The target is the DUF1659 domain-containing protein from Lachnotalea sp. AF33-28.

Target sequence: MKCAGKRRGWGRKMNKNHLIGTKELTYDNAHKMKLEYFLISEDRERTRSLYGIRIRKTVDARQVETETTPALSASRDFVEQMIYKLMVNTVTPITLYEVVDDLIG

Starting minibinder: MSRAERLRVRLLEALREARRTGEVDRARFISILKQLVEVLSNPGVKESGKELLSMFQSGKIATIDDIHKYYKLIVKFANDIAIYSPFD

This is the structural model for those sequences.
Amino acid sequence: MKCAGKRRGWGRKMNKNHLIGTKELTYDNAHKMKLEYFLISEDRERTRSLYGIRIRKTVDARQVETETTPALSASRDFVEQMIYKLMVNTVTPITLYEVVDDLIG
Amino acid sequence: MSRAERLRVRLLEALREARRTGEVDRARFISILKQLVEVLSNPGVKESGKELLSMFQSGKIATIDDIHKYYKLIVKFANDIAIYSPFD
Repeated sequence: MKCAGKRRGWGRKMNKNHLIGTKELTYDNAHKMKLEYFLISEDRERTRSLYGIRIRKTVDARQVETETTPALSASRDFVEQMIYKLMVNTVTPITLYEVVDDLIG
Repeated sequence: MSRAERLRVRLLEALREARRTGEVDRARFISILKQLVEVLSNPGVKESGKELLSMFQSGKIATIDDIHKYYKLIVKFANDIAIYSPFD
């Protein structure tokens, strides 16, 4: 069942979400915010994988905001360490690009 | 979207425009920060806003080089609004 014109795996991007961690915040007015930090892998059959970051914010289990970086590095460890820094600093989706840009330098 | 979040978006847009063009619209930053200081209820975030506002008003942040120097402070302030005053 292989199509010669379909470059299955080679050069194709297959994005996978890997949840690294979650933070939950509860506010005095009973609102709740959940932040989910993902490692995004762009897996390719014949080239090394590239990695990026996604942060998903959910307010009151309903309002969802998501931001995703483009691929940042071929080093999984480098991007995972960056995600850890984002989690420690409670980075939210709307500032993701600015913070990542600052971390990369 | 709350007033604080809308103003935070405007702040980040002003920051992105300054970085894109190399020109700092101080009046725009001052206007946004005045409104943020007024609406923010969290005392710590409000104080951070007052600090930034003072820096723009005094000219401590006037050029793109100043934006680069204080970039982390501006971005942290914007992120802190989302954490501590998202519903203002």

Every structure and verdict here comes from computation, with no affinity measured.

The first step paired S85G with P86I, and was predicted to strengthen binding. Both sit in the binder's tail loop, where position 85 made no lasting contact either way. P86 had rested against the target's Y27 and M33; isoleucine kept both and reached V59, plausibly a better fit for this hydrophobic strand surface. Binder A82 also gained a backbone hydrogen bond to target K57, though some packing was lost elsewhere. The pair, whose effects this step could not separate, became the incumbent.

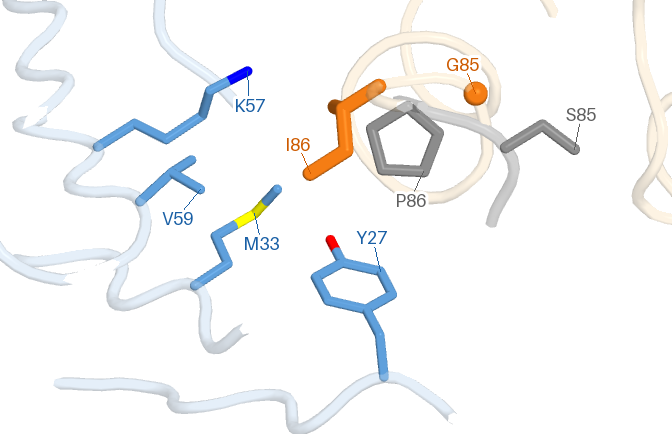
P86I and S85G near target Y27, M33, K57 and V59, with old side chains gray, new ones orange and target residues blue. The close-ups each come from a single predicted structure, whose polar contacts are dashed; a bond that most other predictions lack is treated as absent in the text.

A82H, in the binder's fourth helix, was expected to hurt badly. The alanine had nestled against target T92 while its backbone bonded to K57. With histidine, no reliable complex emerged, perhaps because the ring needed more room than the site offered.

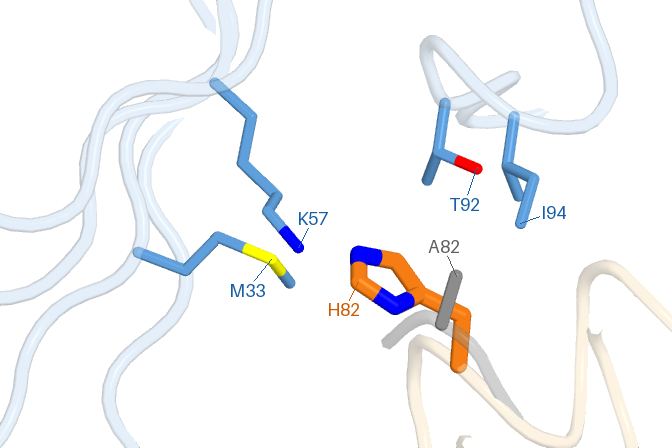
A82H beside target M33, K57, T92 and I94.

N79S, a turn earlier in that helix, was far inferior by the score. The asparagine had hydrogen-bonded to the backbone of target T90 and T92, and also to T92 and T95 themselves. The serine variant could not be placed with confidence; a short hydroxyl probably cannot replace an amide that both donates and accepts across several partners.

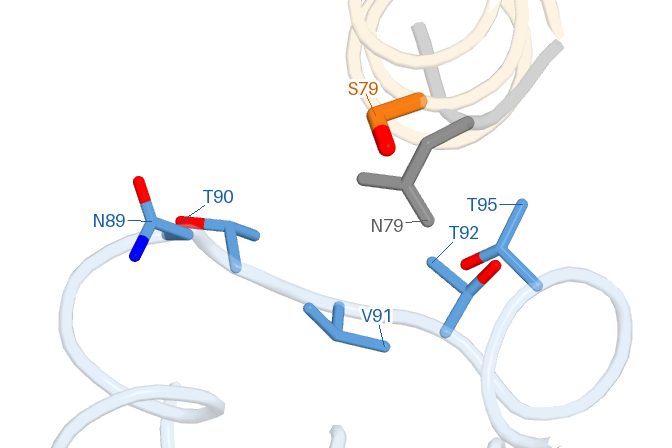
N79S among target N89, T90, V91, T92 and T95.

Reverting the binder's tail with I86P was predicted to weaken binding sharply. Proline held only target M33, giving up Y27 and V59, and the bond from binder A82 to target K57 disappeared. Since G85 remained, this suggested that isoleucine was central to the earlier gain.

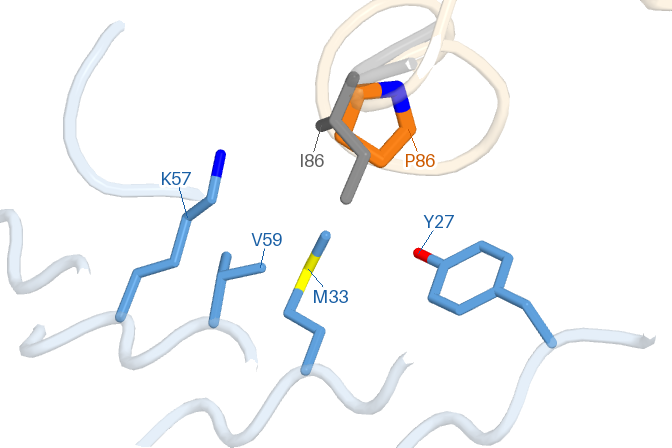
I86P with target Y27, M33, K57 and V59.

Next came R16Y in the binder's first helix, a mutation expected to do serious harm. Arginine had formed a salt bridge with target E98 and a hydrogen bond to the backbone of I94. Tyrosine lacks its charge and flexibility, which may explain why the binding mode became uncertain.

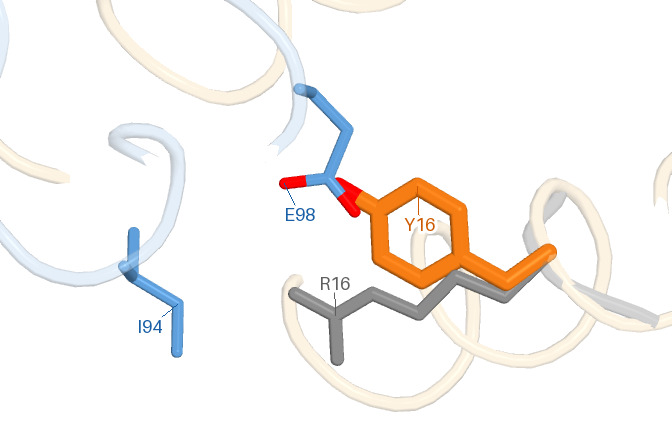
R16Y, laid onto the earlier design's pose, near target I94 and E98.

I83N, in the binder's fourth helix, also scored as far inferior. Isoleucine had leaned on target T90 and T92, with its backbone hydrogen-bonded to Y27. The asparagine variant yielded no dependable pose, suggesting that this spot needs a nonpolar side chain to seat the helix.

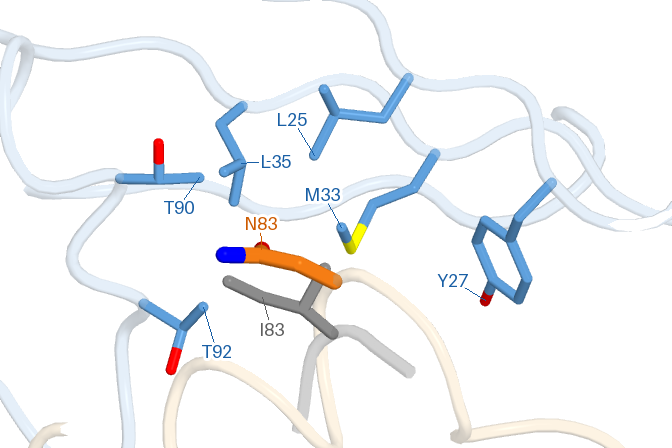
I83N amid target L25, Y27, M33, T90 and T92.

I32T, in the binder's second helix, was superior by the score and joined the incumbent. Neither residue touched the target consistently, so the contacts did not explain the gain.

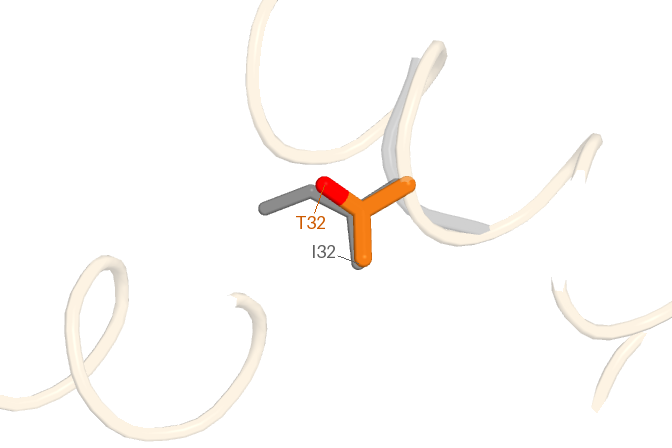
I32T, with no target residue close enough to draw.

With R19Q, in the binder's first helix, predicted binding weakened greatly. Arginine had made a salt bridge to target D101, which glutamine only grazed. Being polar was apparently not enough opposite this acidic helix; charge and reach seemed to matter.

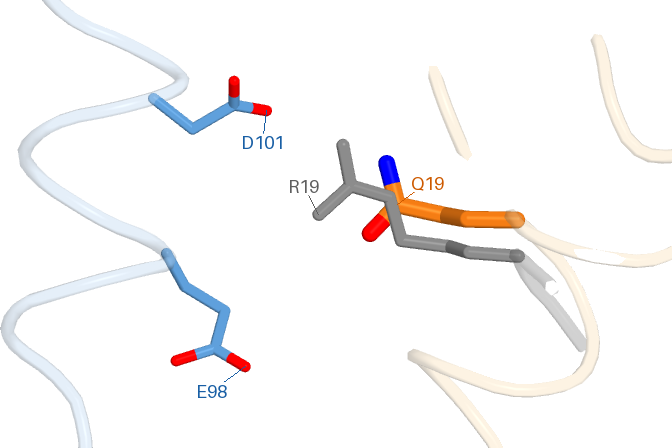
R19Q facing target E98 and D101.

N79T was expected to hurt severely. The binder again gave up the amide that linked it to target T90, T92 and T95, and again no trustworthy complex was found. Like serine, threonine was probably too short to rebuild that network.

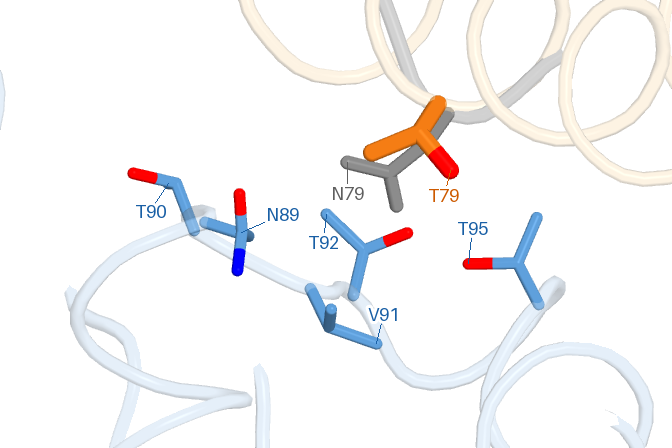
N79T, overlaid on the earlier pose, near target T90, V91, T92 and T95.

The next step combined K50E with F87G, and the result was far inferior by the score. Position 50, in the binder's third helix, had no stable target contact before or after. In the tail, F87 had lain against target Y27, N29 and H31, all of which glycine abandoned, and binder I83 lost its backbone bond to Y27. Removing the ring was the likelier cause, although the charge reversal was not tested separately.

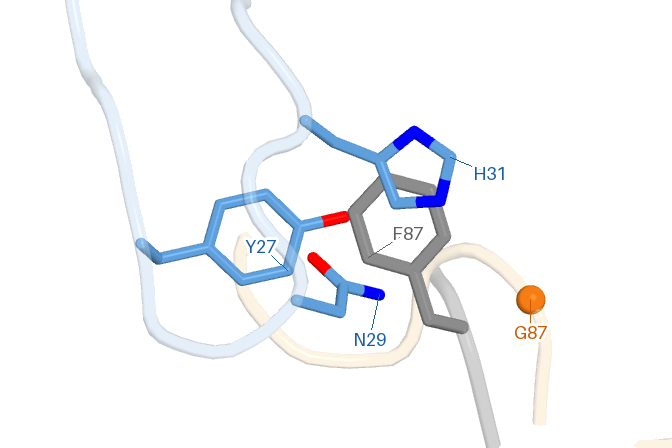
F87G beside target Y27, N29 and H31.

R8A, in the binder's first helix, was predicted to strengthen binding substantially. Arginine had packed against target I94, but it also held a positive charge close to K57. Alanine merely brushed I94, while binder E5 regained the salt bridge to K57 that it had in the starting design. Binder M1 reached target E65, which now also lay near the like charge of E5. Relieving the repulsion with K57 seemed to outweigh the lost packing, and this design became the incumbent.

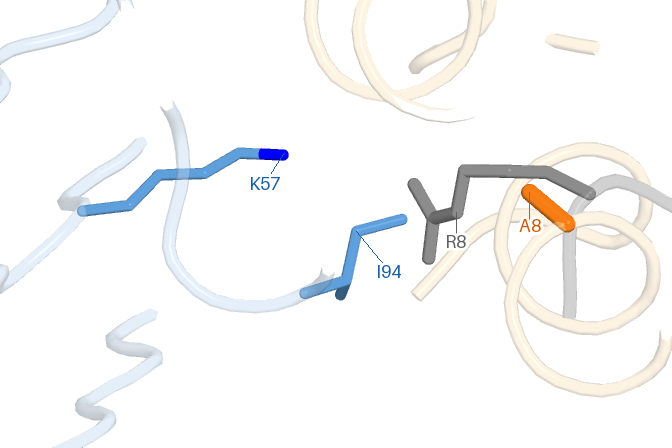
R8A near target K57 and I94.

Together, R16E and Y71A were expected to hurt a great deal. The first put an acid where the binder's arginine had paired with target E98. The second, in the fourth helix, removed a ring that had covered target E98 and D102 and hydrogen-bonded to the E98 backbone. No convincing pose remained. Charge repulsion and lost packing were both plausible causes, and their shares could not be told apart.

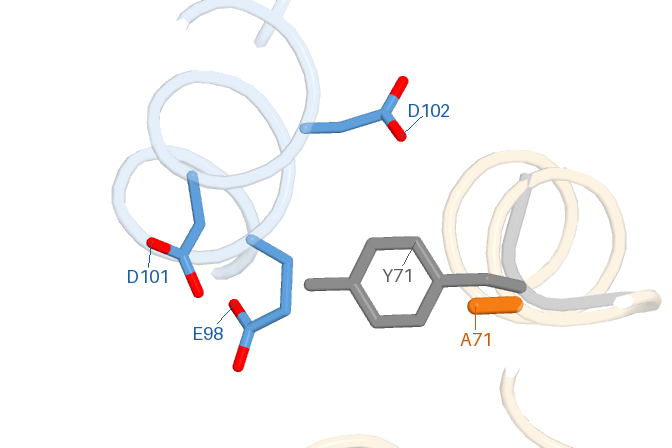
Y71A, placed on the earlier pose, with target E98, D101 and D102.

Y71F left the score essentially unchanged, so the incumbent stayed. The binder's phenylalanine still packed against target E98 and D102 but could not make the hydrogen bond, and binder M1 slipped from target E65. The tyrosine hydroxyl therefore appeared dispensable.

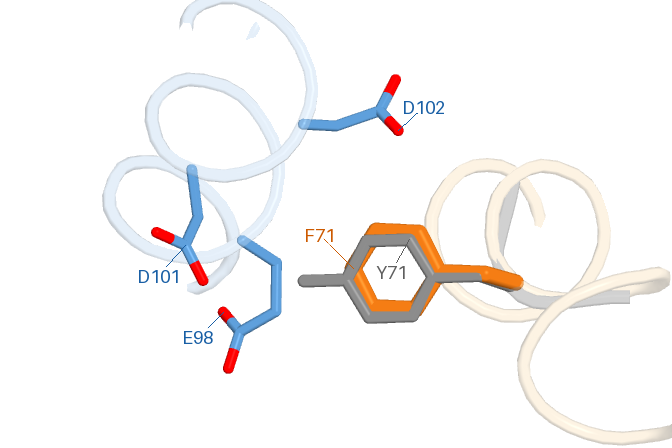
Y71F against target E98, D101 and D102.

The combination of R16V and A82I was predicted to weaken binding drastically. Valine could not supply the binder arginine's bonds to target I94 and E98, while isoleucine added bulk where alanine had fitted against target T92 and I94. The complex could no longer be modelled reliably. Either mutation might have sufficed, since each position had already fared poorly with another replacement.

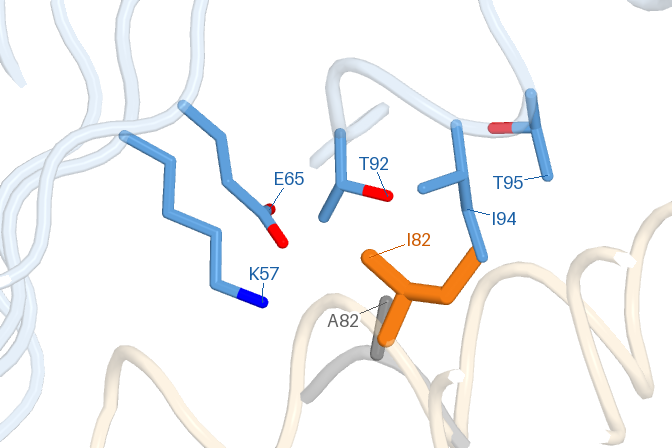
A82I, superimposed on the earlier pose, near target K57, T92, I94 and T95.

R16F with N79I proved far inferior by the score. Both swapped a hydrogen-bonding binder side chain for a hydrophobic one, the first opposite target I94 and E98, the second opposite T90, T92 and T95. The placement was again uncertain. Greasy surface apparently could not stand in for those polar links, though neither mutation was isolated.

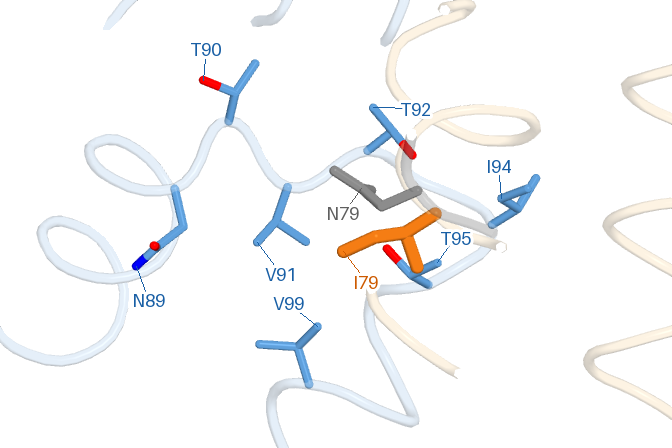
N79I, shown on the earlier pose, among target T90, V91, T92 and T95.

Y71K was expected neither to help nor to hurt, and was not kept. The binder's lysine preserved the hydrogen bond to the target's E98 backbone and the packing against E98 and D102, and added salt bridges to D101 and D102. Meanwhile binder M1 and L12 lost touch with target E65 and T95, respectively. Those losses may have offset the new charge pairs, or the pairs may simply have been worth little.

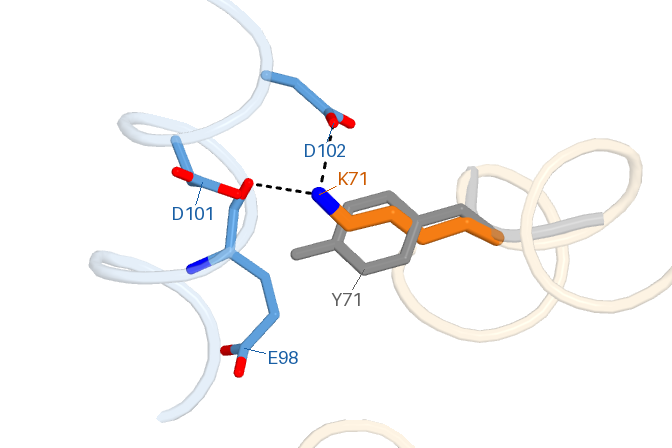
Y71K alongside target E98, D101 and D102.

S48T, in the binder's third helix, scored about level with the incumbent and was not adopted. Neither side chain engaged the target steadily. Elsewhere, binder F87 picked up target N29 while binder M1 let go of target E65.

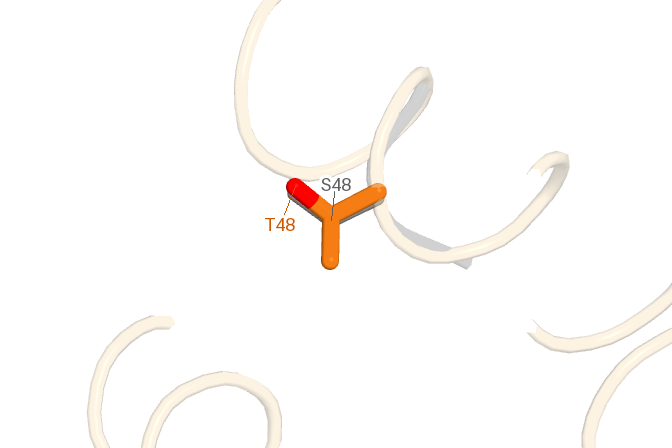
S48T, with no target residue near enough to show.

The best design overall thus carried R8A, I32T, S85G and P86I. It was far superior to the start by the score, and its interface was predicted with confidence.

Final sequence: MSRAERLAVRLLEALREARRTGEVDRARFISTLKQLVEVLSNPGVKESGKELLSMFQSGKIATIDDIHKYYKLIVKFANDIAIYGIFD

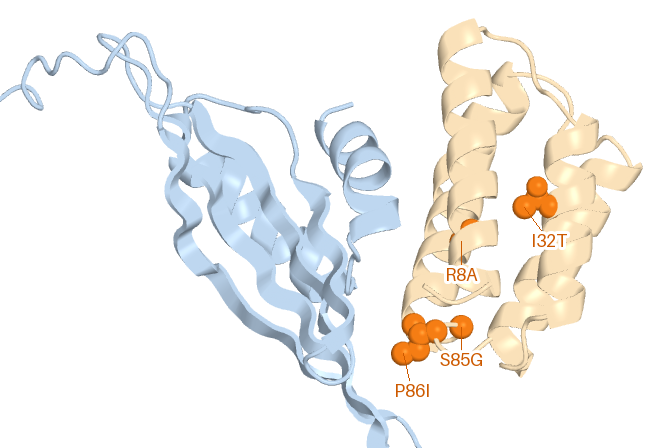
The whole final complex, with the target pale blue, the binder pale orange and side chains that differ from the start as orange spheres.

Against this target, the predictions favor a binder that matches each patch with its own chemistry. The target's acidic helix calls for arginines at binder positions 16 and 19, paired with E98 and D101; no replacement tried was tolerated. Binder position 71 is more forgiving, with tyrosine, phenylalanine and lysine all covering target E98 and D102. The target's T90 to T95 stretch favors asparagine at binder position 79 for hydrogen bonding, a small alanine at 82 and a nonpolar isoleucine at 83.

On the target's strands, the predictions favor isoleucine at binder position 86, against Y27, M33 and V59, and probably an aromatic ring at 87, against Y27 and H31. Near target K57, they prefer a small neutral residue at binder position 8, with binder E5 as the lysine's partner. The things to avoid are a positive charge beside target K57, lost positive charge at binder positions 16 and 19, a short or hydrophobic substitute at 79, bulk at 82, a polar residue at 83 and proline at 86.